# Shaping a minibinder against CheC

A glutamate juts from a helix of the chemotaxis protein CheC from Pseudomonadota, placing a negative charge beside a stretch of nonpolar surface. This is the target site for a 70-residue minibinder.

Target sequence: MRSFSELEMDALTEAFNLSLGEAAATFSAIVREEIELSVPTIEILSRDGLTQRLESSQPAGASERLCRINQHFNAASGFQTDALLLFPEHGSLEIVRRMLGDDTPIQHITELEQDALAEIGNIIINSCMSSLANLFKTEMTGSLPRVQSRTVASLLDDKDASDVILVARIGMSMAAHNLSGFVLFIMDVPSIENFMAQVSRLFHLPEPGESPVL

Starting binder: SKPLSSRGLSIARLAIIVTAKAQYPKYKDLSDKTSFNKILKRVEEVLAEFGFELTDDLIAYARKTFDKLK

The predicted pose of the binder on its target:
Amino acid sequence: MRSFSELEMDALTEAFNLSLGEAAATFSAIVREEIELSVPTIEILSRDGLTQRLESSQPAGASERLCRINQHFNAASGFQTDALLLFPEHGSLEIVRRMLGDDTPIQHITELEQDALAEIGNIIINSCMSSLANLFKTEMTGSLPRVQSRTVASLLDDKDASDVILVARIGMSMAAHNLSGFVLFIMDVPSIENFMAQVSRLFHLPEPGESPVL
Amino acid sequence: SKPLSSRGLSIARLAIIVTAKAQYPKYKDLSDKTSFNKILKRVEEVLAEFGFELTDDLIAYARKTFDKLK
């Protein structure tokens, strides 16, 4: 896979950034708290490289437990993406407790709380995907959300660790609760090529053979 | 213009969970039918604020949610 130019990386960042506004507003309305989203960070790396990146960002490293909410999407235009919402396990319980009005001490996520987290994840992820679908004038089909507790070390072990992927990573924080998490969109190489073609048309970028290394 | 989207369905379901959880203590000592109907009426009001109709599927979801609270 070729290197992307600085202009191409900026366009990728902007496409994802345009998809986030509605998601942030919707999430803020649901939790009745201000949600801050970062500018997306776009990286092309191996799945193992992503795992190492995530380990470095967590206080307990590879052993940190995260609540992972994931869905897989297929665009009619031909790309696929896995979307992940990641929270530290204890932080996700606090979000759900505040939404449900439950002041009982929580050591485990109950079934009702898992149901709530799945719907929160679906709302955030599908708001982003709906915005991208509109932007590219394509339809997207998503799987049902799955909610799992995983260590960082086991987060991506469903797939080959050597696979090259594009990752769009968005930081998410609620200052009122000292809570932070991530939204990840993960694409394989064929999907990256298809997606970049869509982005290039949208922003009127130079043809791929004309893009110099900057 | 299109059927209830995956996102719209999740908003509706989340509103049901939050509403039922919040309302259940008020009505838990009433009969099953009366408790559920009072919660369902509040659910209908909340859904209408988001522009959603209370469909048969959402009524069934509210029933499952109510049963998990008992």

The binder's first helix lies across that glutamate, target Glu119, while its third helix adds contacts near target Leu112 and Asp115. All structures and binding effects here are computed, and only experiments could confirm them. Each variant edits the binder and is compared with the working design, the best so far.

## 1. p.Pro3Leu

Binder Pro3, early in the first helix, has no lasting contact with CheC. Can leucine matter here?

Computed binding goes up, and the edit is kept. Leu3 makes no steady contact either, so the interface offers no explanation. Leucine may simply suit the helix better.

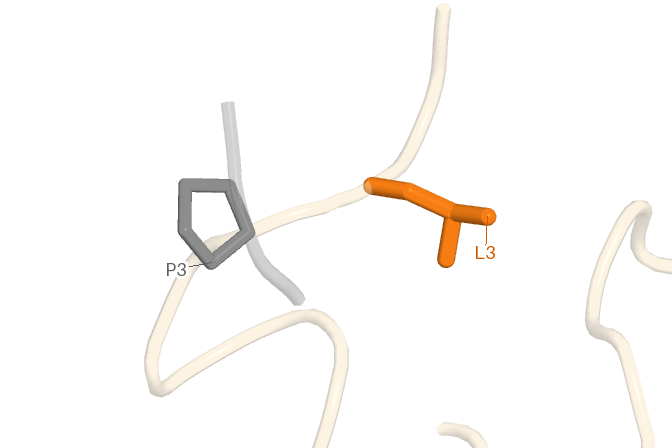
Binder edit p.Pro3Leu is overlaid with the old side chain in gray and the new in orange; target residues, blue in close-ups, are too distant to appear. Throughout, dashed lines are the polar contacts of just the one model drawn; some don't hold up in repeat predictions, and the text doesn't count them.

## 2. p.Leu14Ile

Binder Leu14 nestles among target Met99, Ala116, Glu119 and Ile120. Will its isomer do as well?

Predicted binding is weaker, so leucine stays. Ile14 misses Ala116, although binder Arg7 gains a hydrogen bond to target Thr26. Isoleucine branches nearer the backbone, which probably fits this hollow less well.

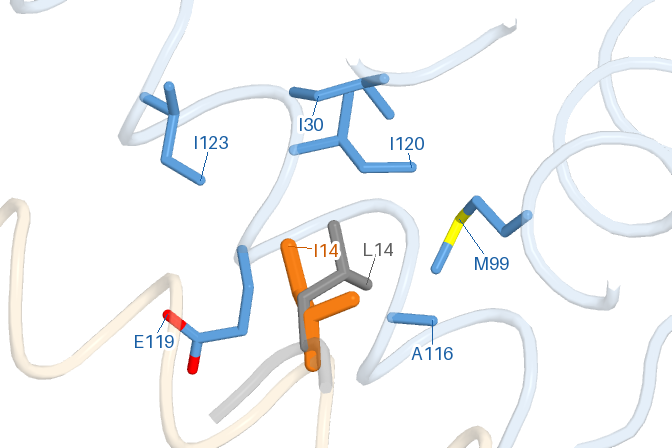
Binder edit p.Leu14Ile is shown with target Met99, Ala116, Glu119 and Ile120.

## 3. p.Tyr61Trp

Binder Tyr61, in the third helix, only grazes target Asp115 and Glu119. What does a larger ring do?

Computed binding is about the same, and tyrosine remains. Trp61 rests against Asp115, but binder Val18 loses target Leu100, perhaps cancelling any benefit.

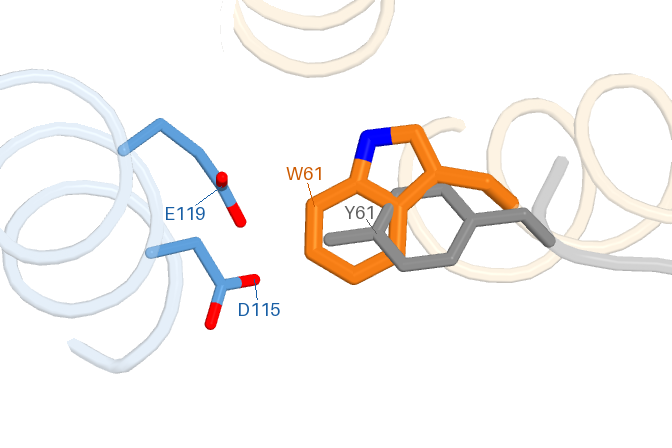
Binder edit p.Tyr61Trp is shown with target Asp115 and Glu119.

## 4. p.Ser10Phe

Binder Ser10 hydrogen-bonds to target Glu119 and Asn122 and touches Ile123. How does phenylalanine fare?

This variant is far less likely to bind, by the model, and is dropped. It cannot be placed reliably on CheC. The ring lacks serine's hydroxyl and is probably too bulky for the space.

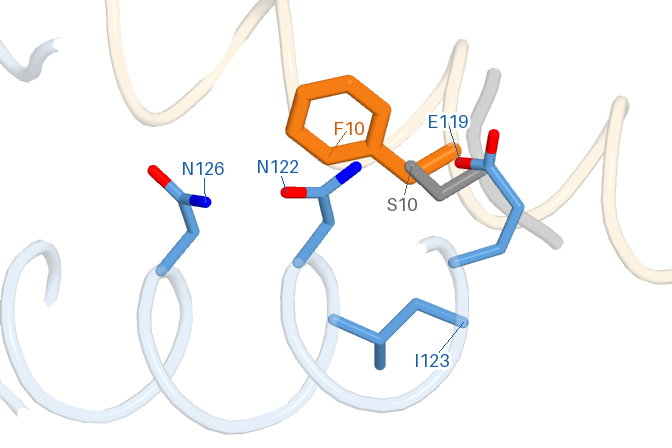
Binder edit p.Ser10Phe is shown with target Glu119, Asn122, Ile123 and Asn126.

## 5. p.Ser10Asn + p.Leu14Arg

Binder Ser10 bonds to target Glu119 and Asn122, and Leu14 sits against target Met99 and Ile120. What if they become asparagine and arginine?

Predicted binding is weaker, and neither edit is kept. The binding arrangement is uncertain. Asparagine may crowd the serine's place, or arginine may bring charge into a greasy hollow; their effects cannot be separated.

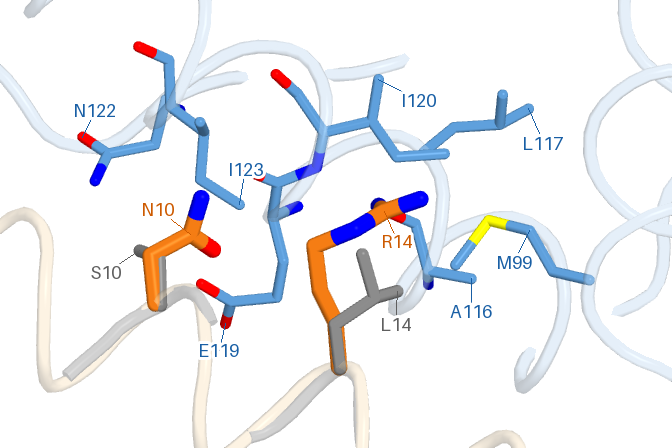
Binder edits p.Ser10Asn + p.Leu14Arg are laid onto the earlier pose beside target Met99, Glu119, Ile120 and Asn122.

## 6. p.Ile11Trp + p.Arg13His

Binder Ile11 touches target Ile123, while Arg13 forms a salt bridge with target Glu119. What follows when both become rings?

Computed binding goes up, and both edits join the working design. Trp11 spans target Ile30 and Ile123, and His13 hydrogen-bonds to Glu119. Binder Leu14 also reaches Ile123 and Tyr61 bonds to Glu119, though Val18 loses target Leu100. Wider nonpolar coverage and the new bonding could both contribute.

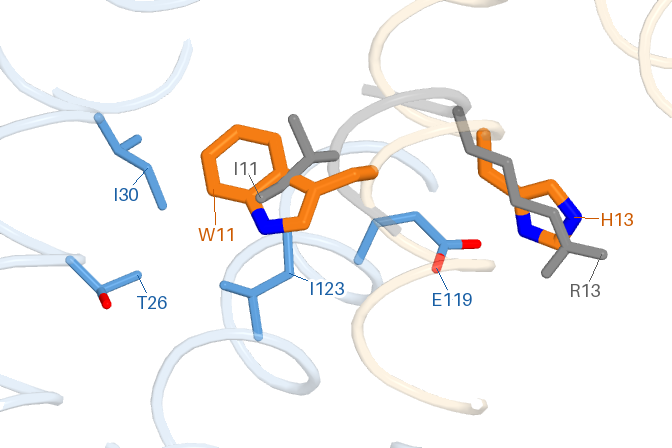
Binder edits p.Ile11Trp + p.Arg13His are shown with target Thr26, Ile30, Glu119 and Ile123.

## 7. p.Leu14Ile

Binder Leu14 now touches target Ile123 as well as Met99, Ala116, Glu119 and Ile120. How does isoleucine fare in this setting?

Predicted binding is much weaker, so leucine stays again. No dependable pose emerges, suggesting that the revised interface is even more sensitive to shape here.

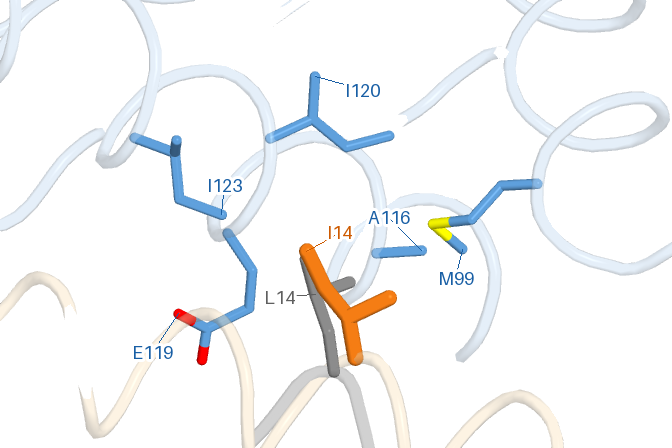
Binder edit p.Leu14Ile is shown with target Met99, Ala116, Glu119, Ile120 and Ile123.

## 8. p.Trp11Val

Binder Trp11 covers target Ile30 and Ile123. Is a small nonpolar side chain enough?

Computed binding goes down sharply, and tryptophan is retained. Val11 reaches only Ile123, and binder Leu14 loses its contact with that residue. The large ring seems valuable for bridging the nonpolar patch.

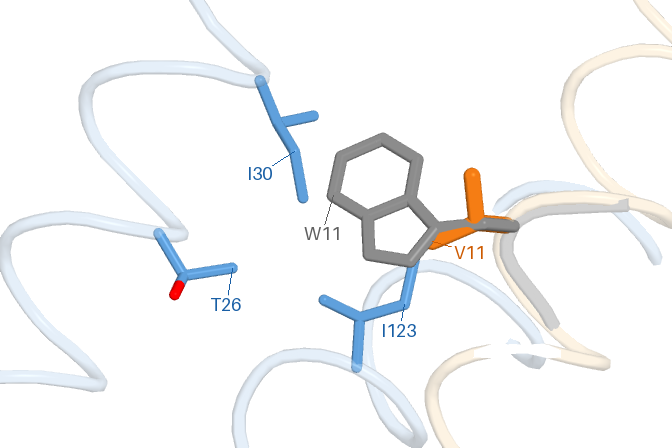
Binder edit p.Trp11Val is shown with target Thr26, Ile30 and Ile123.

## 9. p.His13Gln

Binder His13 leans on target Glu119 and hydrogen-bonds to it. Can glutamine, also a donor, take over?

By the model, the variant is much less likely to bind, and His13 stays. Its placement is unreliable. Being a donor appears insufficient, and histidine's rigid ring may position the bond better.

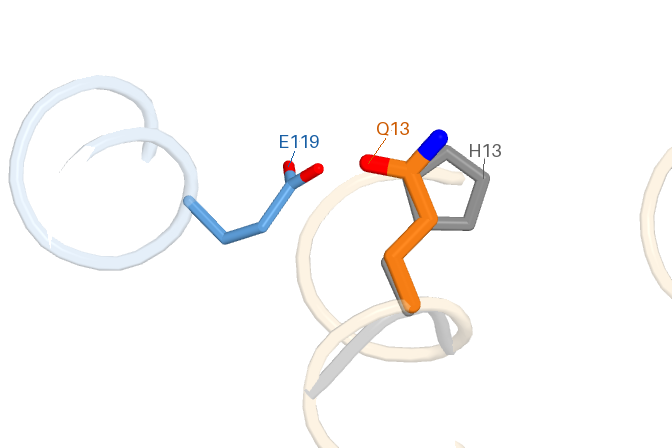
Binder edit p.His13Gln is laid onto the earlier pose beside target Glu119.

## 10. p.Lys21Asn

Binder Lys21 now just brushes target Asp102 and Leu112. What does a shorter, neutral side chain offer?

Predicted binding is much stronger, and the edit is carried forward. Asn21 tucks against target Leu100 and Leu112 and hydrogen-bonds to Thr104 and His108. Its compact amide probably suits this partly polar corner.

Elsewhere, binder Trp11 reaches target Thr26, Tyr24 meets target His108, and Lys64 pairs with target Asp115. Binder Leu14 and Lys68 lose target Ala116 and Glu111, respectively.

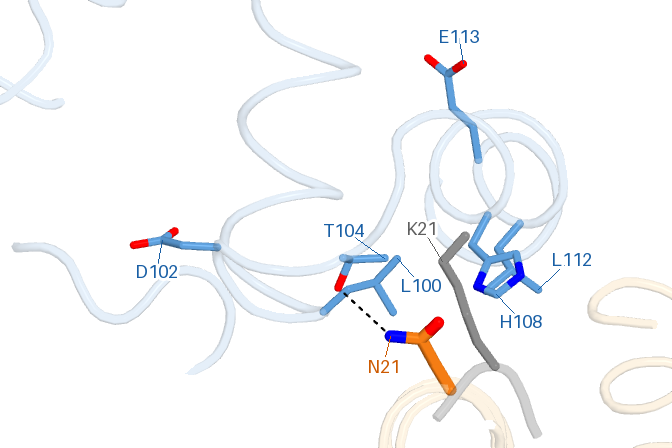
Binder edit p.Lys21Asn is shown with target Leu100, Thr104, His108 and Leu112.

## 11. p.Ser10Ala + p.Asn21Phe

Binder Ser10 bonds to target Glu119 and Asn122, and Asn21 to target Thr104 and His108. Can nonpolar residues stand in?

Computed binding goes down steeply, and the pair is discarded. The model finds no convincing pose. Neither new side chain can hydrogen-bond, a plausible cause, though each edit's share is unknown.

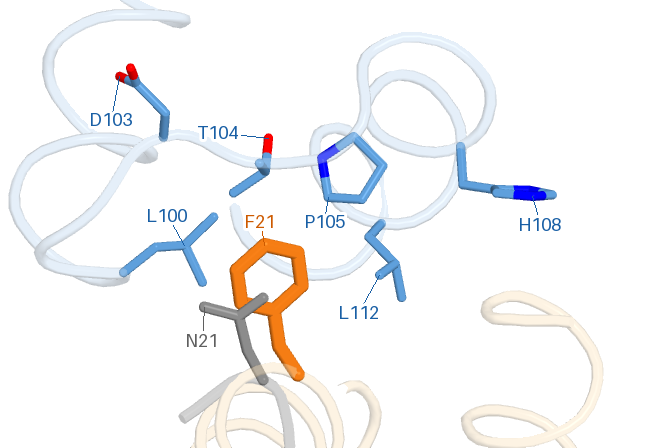
Binder edit p.Asn21Phe is shown with target Leu100, Thr104, His108 and Leu112.

## 12. p.Arg7Leu + p.Lys64Tyr

Binder Arg7 forms a salt bridge with target Glu22, touches Asn126 and bonds to Ser127. Binder Lys64 pairs with target Asp115. What happens without these charges?

Predicted binding is far weaker, so both are retained. Leu7 lies against target Ile123 and Asn126, while Tyr64 scarcely reaches Asp115. Binder Asn21 also loses its bond to target His108. The missing salt bridges may be responsible, singly or together.

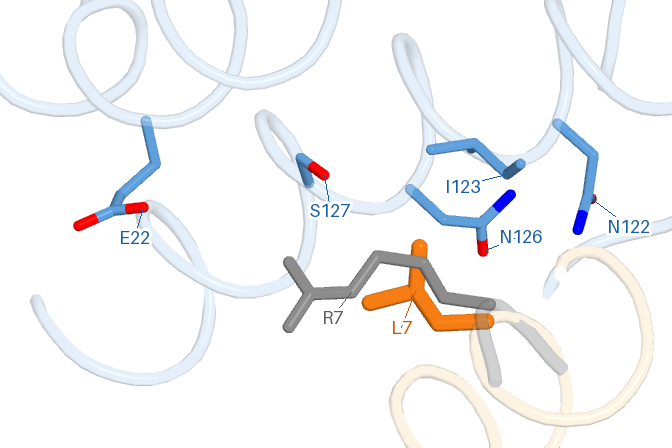
Binder edit p.Arg7Leu is shown with target Glu22, Ile123, Asn126 and Ser127.

## 13. p.Ser6Leu + p.Arg7Ala

Binder Ser6 bonds to target Asn122 through both side chain and backbone, and Arg7 engages target Glu22 and Ser127. How do leucine and alanine compare?

The variant is far less likely to bind, by the model, and is set aside. Both new residues only skim CheC, and the binder shifts. Binder Leu3, which in the working design now touches target Phe73 and Met140, loses both. The polar pair probably helps align this end of the helix.

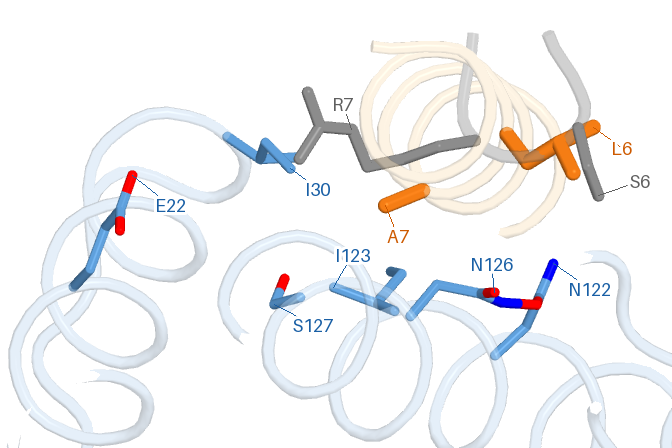
Binder edits p.Ser6Leu + p.Arg7Ala are shown with target Glu22, Asn122, Asn126 and Ser127.

## 14. p.Ser6Leu + p.Tyr61Leu

Binder Ser6 and Tyr61 hydrogen-bond to target Asn122 and Glu119, respectively. Will leucine serve at both positions?

Computed binding goes down markedly, leaving the working design unchanged. Leu6 only grazes target Asn126, Leu61 has no stable contact, and binder Asn21 loses its bonds to target Thr104 and His108. Either edit could be loosening the wider interface.

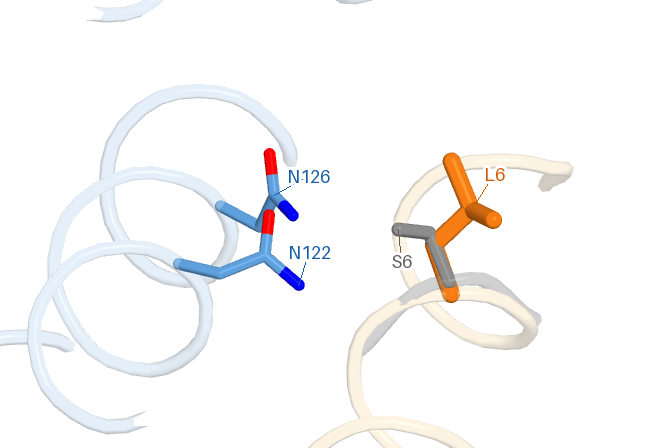
Binder edit p.Ser6Leu is shown with target Asn122 and Asn126.

## 15. p.Thr65Ser

Binder Thr65, in the third helix, lightly brushes target Leu112. Does its methyl group matter?

Predicted binding is essentially unchanged, and threonine stays. Ser65 makes the same glancing contact, while binder Lys68 regains target Glu111. The methyl seems to contribute little.

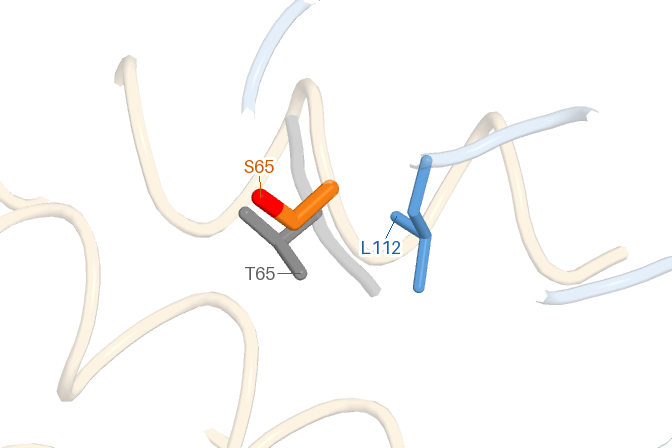
Binder edit p.Thr65Ser is shown with target Leu112.

## 16. p.Gly8Glu

Binder Gly8, in the first helix, makes no steady contact with CheC. What does glutamate do here?

Computed binding goes down a long way, so glycine remains. Glu8 has no lasting contact either, but binder Lys2 loses target Thr141, and Leu3 loses target Phe73 and Met129, despite gains further along. The effect looks indirect, perhaps a disturbance of the helix's start.

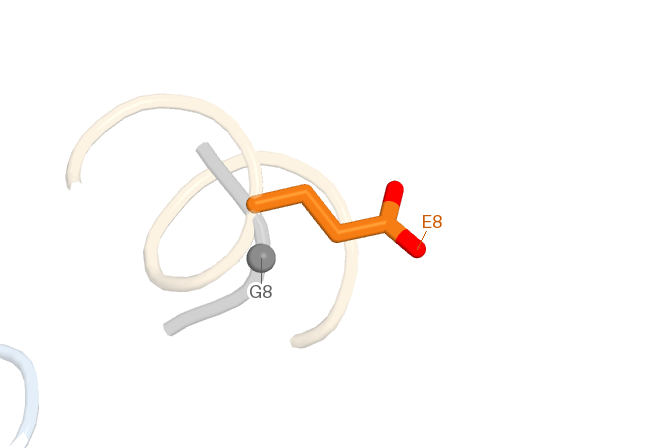
Binder edit p.Gly8Glu is shown with no target residue near enough to draw.

## 17. p.Leu3Tyr + p.Ser6Gln

Binder Leu3 sits among target Phe73, Met129, Ser130 and Met140, while Ser6 bonds to target Asn122. What do larger polar residues bring?

Predicted binding is weaker, and neither is adopted. Tyr3 hydrogen-bonds to Ser130 but gives up Phe73 and Met140. Gln6 keeps only the backbone bond to Asn122. Either loss might outweigh the new bonding.

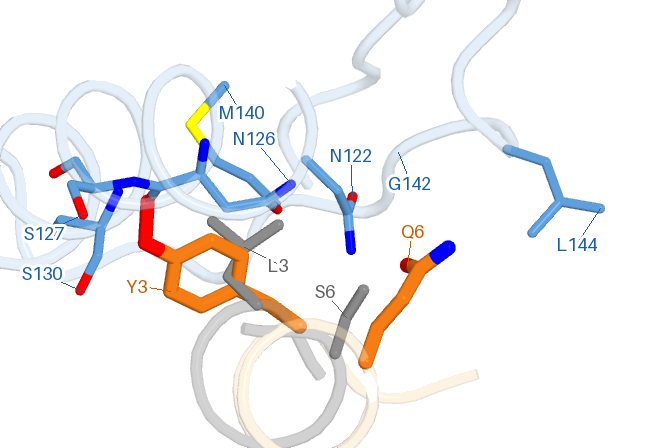
Binder edits p.Leu3Tyr + p.Ser6Gln are shown with target Asn122, Asn126, Ser130 and Met140.

## 18. p.Ser6Tyr

Binder Ser6 offers its hydroxyl to target Asn122. Can tyrosine's hydroxyl do the same job?

By the model, this variant is much less likely to bind, and serine stays. Tyr6 retains only the backbone bond, and binder Leu3 loses target Ser130. The hydroxyl probably needs to sit close to the helix.

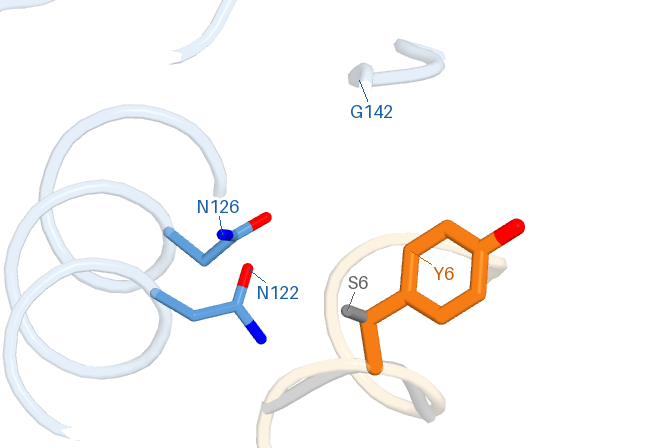
Binder edit p.Ser6Tyr is shown with target Asn122, Asn126 and Gly142.

## What CheC asks of a binder

The best design is variant 10, carrying p.Pro3Leu + p.Ile11Trp + p.Arg13His + p.Lys21Asn. Its predicted binding is much stronger than the starting binder's, and its interface is modelled with confidence.

Final binder: SKLLSSRGLSWAHLAIIVTANAQYPKYKDLSDKTSFNKILKRVEEVLAEFGFELTDDLIAYARKTFDKLK

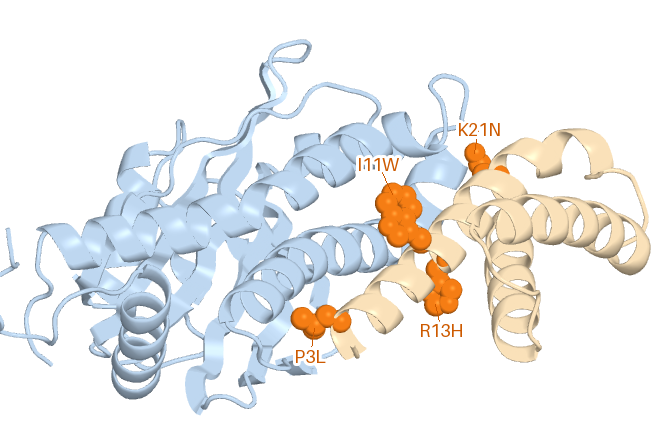
The final complex shows the target in pale blue and the binder in pale orange, with side chains changed from the start as orange spheres.

The predictions favor a helix with closely fitted polar groups: binder Ser6 and Ser10 at target Asn122, Ser10 and His13 at target Glu119, and Asn21 at target Thr104 and His108. Among these they favor nonpolar shapes: binder Leu3 at target Phe73 and Met140, the broad Trp11 across target Ile30 and Ile123, and Leu14 against target Met99 and Ile120. Positive charges opposite target Glu22 and Asp115 also look useful, though these were tested only in paired edits.

They disfavor bulk at binder positions 6 and 10, glutamate at 8, valine at 11, glutamine at 13 and isoleucine at 14. Above all, they argue against trading well-placed hydrogen bonds for nonpolar side chains.